The target was the bacterial ATP-dependent Clp protease adapter protein ClpS.

Target sequence: MPKGKPRAKPEGDVEVVTEKGTRTEKPRLWRVILHNDDYTTMEFVIEVLTSVFNKTAAEATDLMWQVHRRGACVAGVYTHEVAETKIGRVEAMAREAEFPFLATMERDE

Starting binder sequence: MEENREELLEKAETLYKRLMRLMESGDKDEDTRDDLHREVISLAKKIDEDLVKKFIKGLSKFKI

A model of the two together, with the target as the first chain:
């Protein structure tokens, strides 16, 4: 074995297994969902999408229109920590603007 | 050169004004609104991103 774990032991190629039996080689991903309400402006949602989720203006208005018409959209897919951070930023923006705008996350299965 | 920038801009602005009037009127013809929104953004993208941003400012008074 070229370098063992972490570079200490001779063993064959094996998948890394966490202590609790997780057997994936990549982190699980989470989709961030933005939700419709009756009070938040369309412009605010576009600002969230461009500033927090790095969408172009055109992408942002398309996603905002999905929220308007379908009740929600997927703003992006991230690792758990990144998704939590982005939701925190949305919550801060919504609180400052005094909108009830809601962001949630769920596993991207 | 089949359409010039000025012609695309005039078309986009015309459709944008129609969309804004539908939004303001309370007319709930959602299919027409969807079609206009899609076409306005498609035309604005062909012109430049600043035009898309300008049209977005017109949405400031509407709720999601």
């Amino acid at each position: 074995m070229p370098k063992g774990k972490p570079r200490a032991k001779p063993e064959g190629d094996v998948e890394v297994v966490t202590e609790k039996g997780t057997r994936t080689e990549k982190p699980r991903l989470w989709r961030v969902i933005l939700h419709n309400d009756d009070y938040t402006t369309m412009e605010f949602v576009i600002e969230v999408l461009t500033s927090v989720f790095n969408k172009t203006a055109a992408e942002a208005t398309d996603l905002m229109w999905q929220v308007h018409r379908r009740g929600a959209c997927v703003a992006g897919v991230y690792t758990h920590e990144v998704a939590e951070t982005k939701i925190g930023r949305v919550e801060a923006m919504a609180r400052e603007a005094e909108f009830p705008f809601l962001a949630t996350m769920e596993r991207d299965e | 050169m089949e359409e010039n920038r000025e012609e695309l801009l005039e078309k986009a602005e015309t459709l944008y004004k129609r969309l804004m009037r539908l939004m303001e009127s309370g007319d709930k013809d959602e299919d027409t609104r969807d079609d206009l929104h899609r076409e306005v953004i498609s035309l604005a993208k062909k012109i430049d991103e600043d035009l898309v941003k300008k049209f977005i400012k017109g949405l400031s008074k509407f709720k999601i």

All structures and effects on binding described here were computed, not measured, and reflect how a structure prediction model judged each interface.

## Mutant R33Q

R33Q was predicted to strengthen binding. Arg33, in the binder's second helix, had only grazed target Trp65, whereas Gln33 hydrogen-bonded to target Arg69. A neutral amide can accept a hydrogen bond from arginine, so it probably made a better neighbor than another positive charge. Binder His37 lost its hydrogen bond to target Thr61, and binder Ile56 its packing there, but the mutant became the current lead.

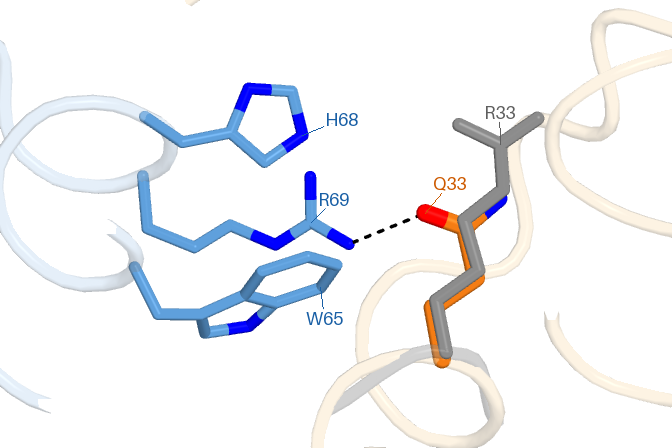
R33Q near target Trp65, His68 and Arg69, with the old side chain in gray, the new one in orange and target residues in blue. These views use one predicted model apiece and draw its polar contacts as dashes; the text counts only contacts that most of the models share.

## Mutant D34F/K63T/I64S

D34F/K63T/I64S scored far below the current lead and could not be placed reliably on the target. Binder Asp34 had formed a salt bridge with target Arg69 and a hydrogen bond to Trp65, neither of which a phenylalanine side chain can make. Binder Lys63 had rested against target Asp38, Tyr39 and Thr41. The binder's C-terminal Ile64 had occupied a pocket that included target Met42, Val45, Met64, Val67 and Phe101, a greasy setting for serine. Any of these mutations could have been responsible.

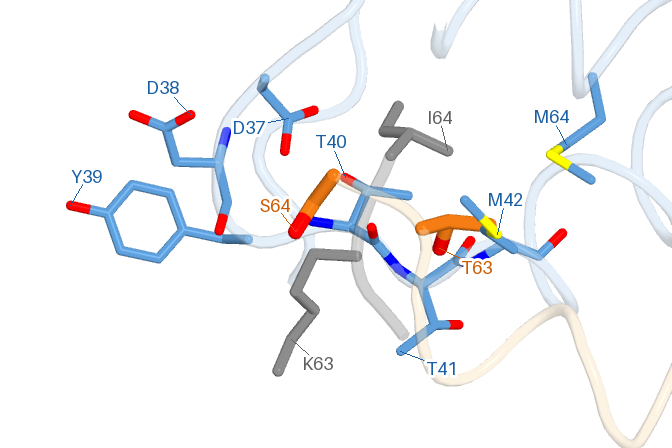
I64S and K63T, overlaid on the earlier design's pose, near target Asp37, Asp38, Tyr39, Thr40, Met42 and Met64.

## Mutant E30D/K57R/L59S

With E30D/K57R/L59S, predicted binding was greatly reduced. Binder Asp30 made a salt bridge with target Arg69, and binder Arg57, like the lysine before it, only brushed target Glu43. In the binder's third helix, Leu59 had packed against target Met42, which the small, polar Ser59 scarcely reached. This lost hydrophobic contact was a plausible cause, although it was not tested alone.

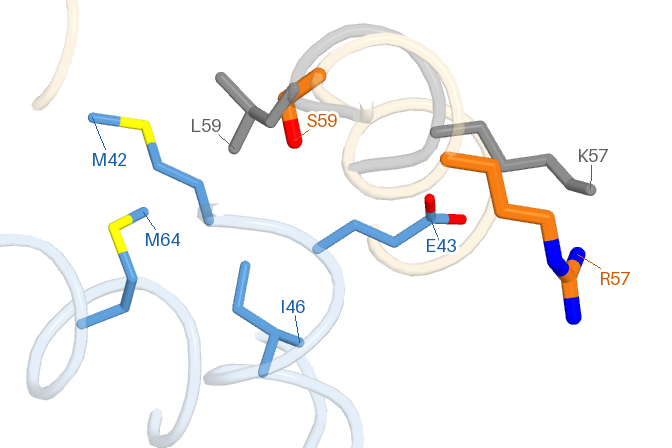
L59S and K57R near target Met42, Glu43, Ile46 and Met64.

## Mutant K57R

K57R alone left predicted binding essentially unchanged and was not kept. Both side chains were positively charged, and both made only glancing contact with target Glu43. The preceding loss therefore probably came from L59S, E30D or the combination.

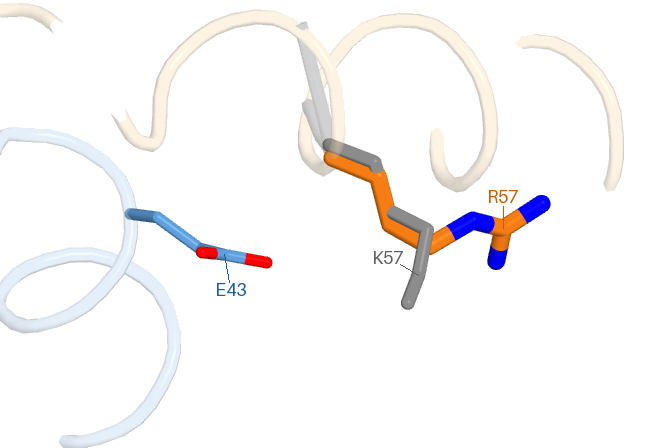
K57R beside target Glu43.

## Mutant E49V

The E49V mutant was predicted to bind worse than the current lead. Glu49, in the binder's third helix, had lightly touched target Ala57, and Val49 made no lasting contact. So small a difference did not readily explain the result. Valine's weak preference for helices may have contributed.

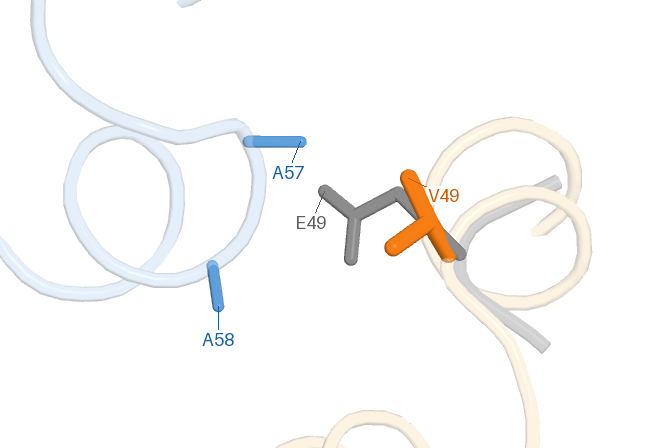
E49V near target Ala57 and Ala58.

## Mutant L19H

L19H was predicted to weaken binding. Leu19, in the binder's first helix, had just reached target Trp65. His19 packed against that ring, while binder Ile64 lost contact with target Val67. Closer contact with Trp65 was thus no guarantee of improvement, and the more polar histidine may have disturbed the packing of the binder's own helices.

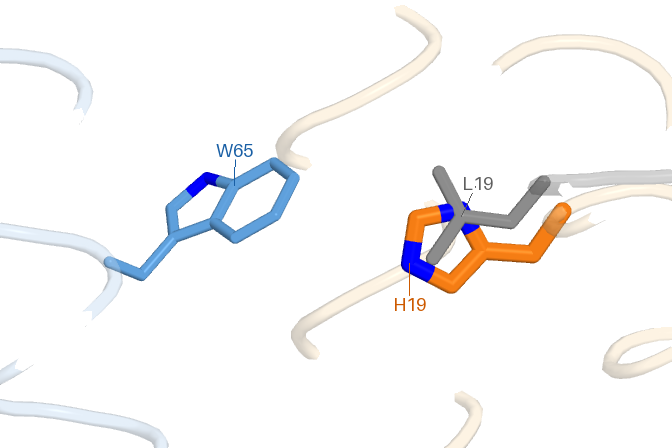
L19H beside target Trp65.

## Mutant D34N/L59I/I64A

For D34N/L59I/I64A, predicted binding fell sharply. Binder Asn34 hydrogen-bonded to target Trp65 and Arg69 but lacked the charge for a salt bridge, and binder Ile59 only skimmed target Met42. Binder Ala64 kept the backbone hydrogen bonds to target Asn36, Thr40 and His68, yet its methyl group packed only against Met42, leaving much of the pocket empty. Those backbone bonds were apparently not enough to offset the combined side-chain losses.

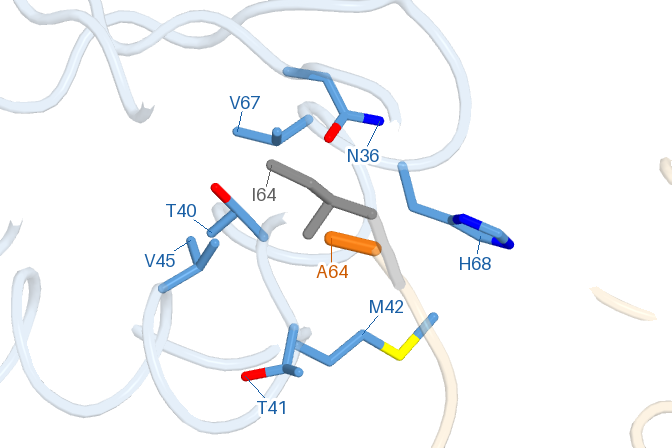
I64A among target Asn36, Thr40, Met42, Val45, Val67 and His68.

## Mutant I56K

The single mutation I56K scored far below the current lead, and no dependable binding pose emerged. Ile56, in the binder's third helix, had packed against target Ile46 and Ala57. Lysine probably brought a charge into this nonpolar patch, where it would have had to shed water without gaining a partner.

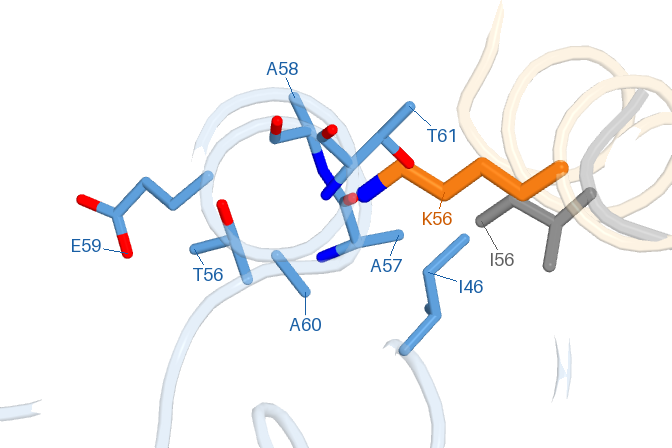
I56K, overlaid on the earlier design's pose, near target Ile46, Ala57, Ala58 and Thr61.

## Mutant I41V/E49W

I41V/E49W was predicted to bind much worse. Ile41, in the binder's second helix, had spanned target Ala58 and Thr61, but the shorter valine reached only Thr61. Binder Trp49 packed against target Ala57, while binder Val52 lost its contact there. The bulky ring may have displaced an existing contact as the valine opened a gap, but the two effects could not be separated.

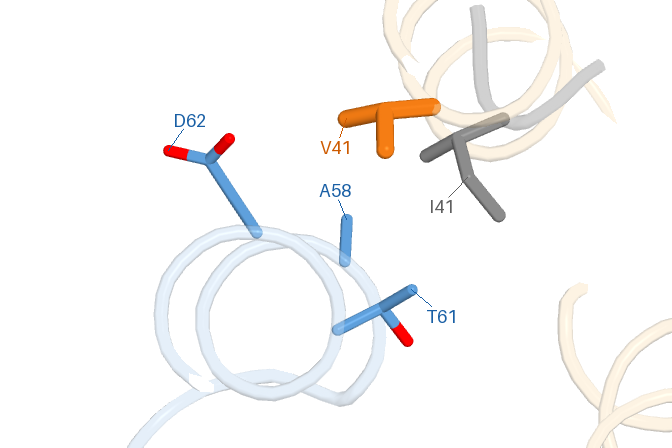
I41V near target Ala58, Thr61 and Asp62.

## Mutant S60A/I64V

With S60A/I64V, predicted binding was improved. Binder Ala60 packed against target Glu43 as serine had, and alanine generally favors a helix. Binder Val64 stayed in the pocket, contacting target Val45, Met64, Val67 and His68. It kept the backbone hydrogen bonds to Thr40 and His68, though not the one to Asn36. Binder His37 and Ile56 regained their interactions with target Thr61, while binder Leu59 eased away from target Met42. Either mutation could have produced the gain, and both passed into the current lead.

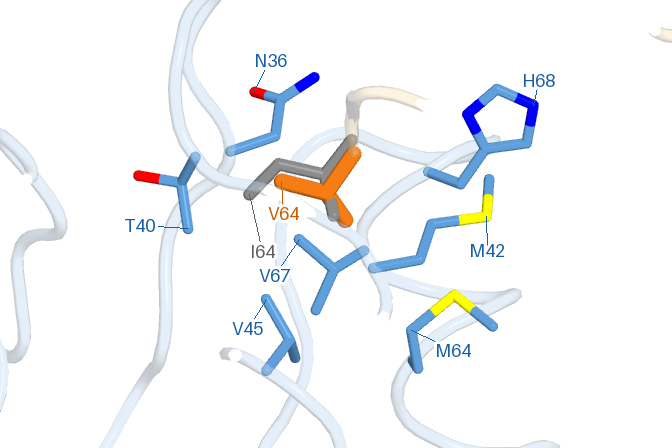
I64V among target Asn36, Thr40, Met42, Val45, Met64, Val67 and His68.

## Mutant M23W/E30K/Q33M

M23W/E30K/Q33M was predicted to weaken binding severely, leaving no credible pose. Binder Met23 had packed against target Trp65, where another tryptophan may have been too bulky. Binder Glu30 and Gln33 had engaged target Arg69 through a salt bridge and a hydrogen bond, respectively. Lysine would be expected to repel that arginine, and methionine is a poor hydrogen-bond partner, so all three mutations were suspect.

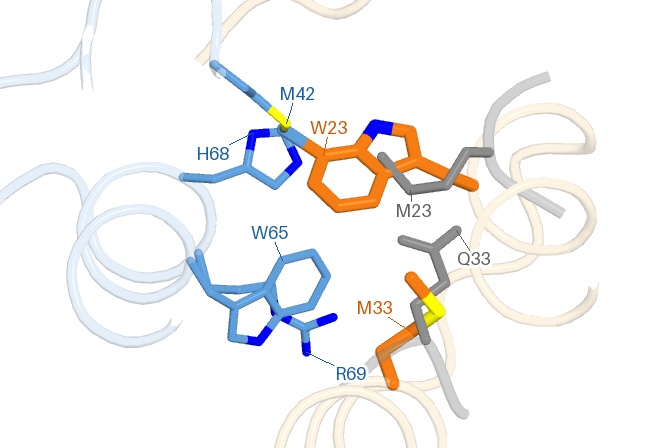
M23W and Q33M near target Met42, Trp65, His68 and Arg69.

## Mutant V64T

V64T scored below the current lead. Threonine is nearly the same shape as valine, with a hydroxyl in place of one methyl group. Binder Thr64 hydrogen-bonded to the backbone of target Asp37 and packed against Met42 and Val45, but no longer against target Met64 or Val67. The pocket seemed to reward nonpolar filling more than an added hydrogen bond.

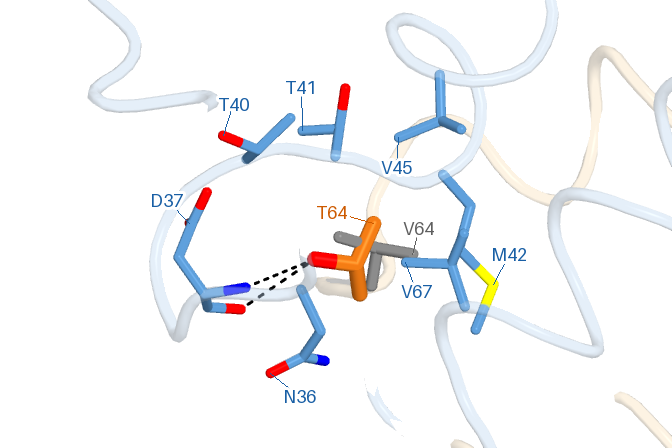
V64T among target Asn36, Asp37, Thr40, Met42, Val45 and Val67.

## Mutant E6A

E6A made no appreciable difference to predicted binding and was not retained. Neither glutamate nor alanine at this site in the binder's first helix made persistent contact with the target.

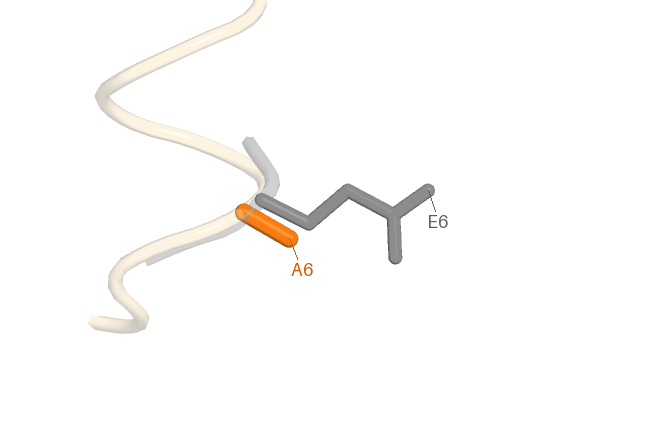
E6A, with no target residue close enough to be drawn.

## Mutant D34N/H37S/L59A

The D34N/H37S/L59A mutant scored far below the current lead and had no well-defined pose. Asn34 removed the binder's charge opposite target Arg69. Serine was probably too short to replace binder His37, which had hydrogen-bonded to target Thr61 and packed against Trp65. L59A trimmed a binder side chain lying loosely against target Met42 and its neighbors. Both mutants containing D34N had now fared poorly, but each also carried other mutations.

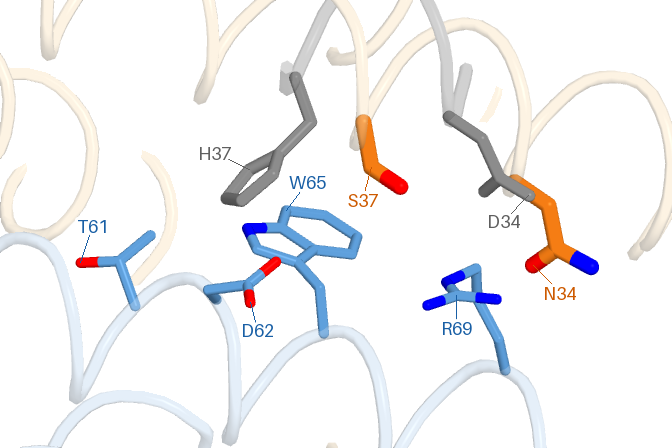
H37S and D34N near target Thr61, Asp62, Trp65 and Arg69.

## Mutant H37F/I41M/D48G

H37F/I41M/D48G was predicted to bind better than the current lead. Binder Phe37 gave up the hydrogen bond to target Thr61 but packed across Thr61, Asp62 and Trp65, suggesting that a broad ring could serve without that bond. Binder Met41 preserved the contacts with target Ala58 and Thr61. Position 48, in a binder loop, made no stable target contact as either aspartate or glycine. Elsewhere, binder Lys45 gained a salt bridge with target Asp62, and binder Leu59 settled back against target Met42. The gain could not be assigned to one mutation, and all three were carried forward.

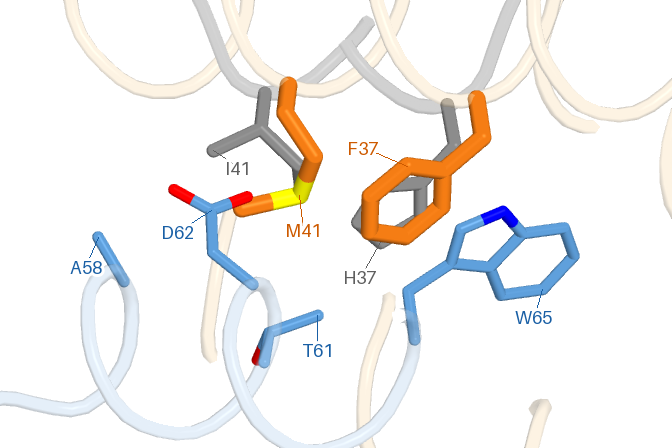
H37F and I41M near target Ala58, Thr61, Asp62 and Trp65.

## Mutant E30Q/F37V/K57R

E30Q/F37V/K57R greatly reduced predicted binding. Binder Gln30 still lay against target Arg69, though without a negative charge, and binder Arg57 made no consistent contact. Binder Val37 touched only target Trp65, losing the ring's packing against Thr61 and Asp62. Since K57R had earlier been neutral, F37V and E30Q were the likelier causes.

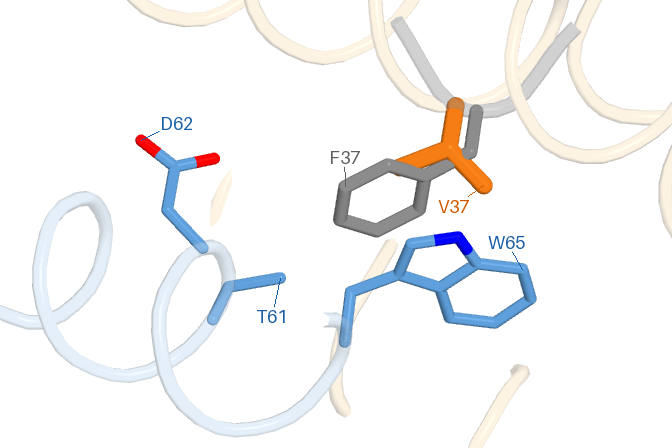
F37V near target Thr61, Asp62 and Trp65.

## Mutant L8K

The L8K mutant scored about level with the current lead and was not adopted. This position in the binder's first helix stayed clear of the target with either side chain, which probably explained why a new charge mattered so little.

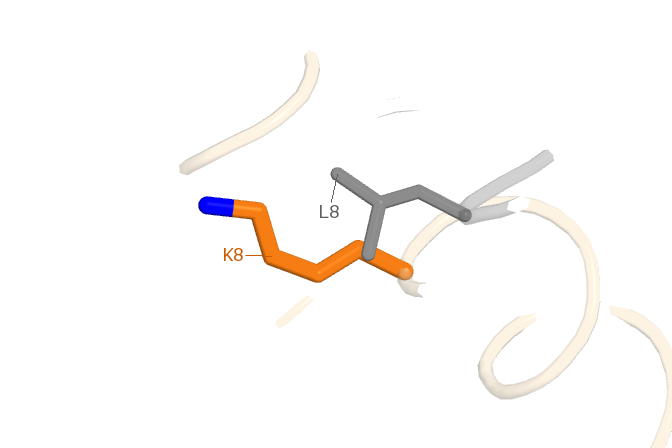
L8K, with no target residue near enough to be shown.

## The final design

The best design carried R33Q/H37F/I41M/D48G/S60A/I64V. It scored far above the starting binder, and its interface was predicted with confidence.

Final binder sequence: MEENREELLEKAETLYKRLMRLMESGDKDEDTQDDLFREVMSLAKKIGEDLVKKFIKGLAKFKV

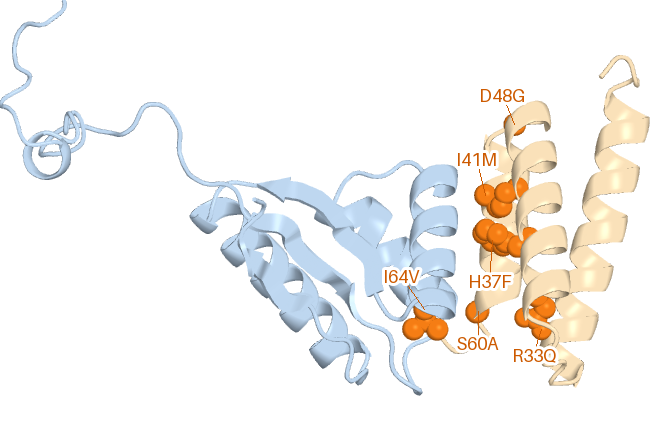
The whole final complex, with the target in pale blue, the binder in pale orange and side chains that differ from the start as orange spheres.

## What the predictions favored

At the binder's C terminus, the predictions favored a branched, nonpolar residue 64, valine or isoleucine, in the pocket formed by target Met42, Val45, Met64 and Val67. Backbone hydrogen bonds held it to target Thr40 and His68. They also favored hydrophobic side chains at binder position 56, against target Ile46 and Ala57, and probably at 59, against Met42.

Along the second helix, the preferred binder offered an aromatic ring at 37 across target Thr61 and Trp65, a long nonpolar side chain at 41 over Ala58, and Lys45 opposite Asp62. Target Arg69 was best met by acidic or neutral hydrogen-bond acceptors, namely binder Glu30, Gln33 and Asp34.

The clearest mutations to avoid, each tested alone, were lysine at binder position 56, threonine at 64, histidine at 19 and valine at 49. Shrinking binder residues 37, 41 or 59, cutting 64 down to alanine or serine, and removing negative charge near target Arg69 also appeared unfavorable, though only in combined mutants. Binder positions 6, 8 and 57 tolerated the single mutations tried.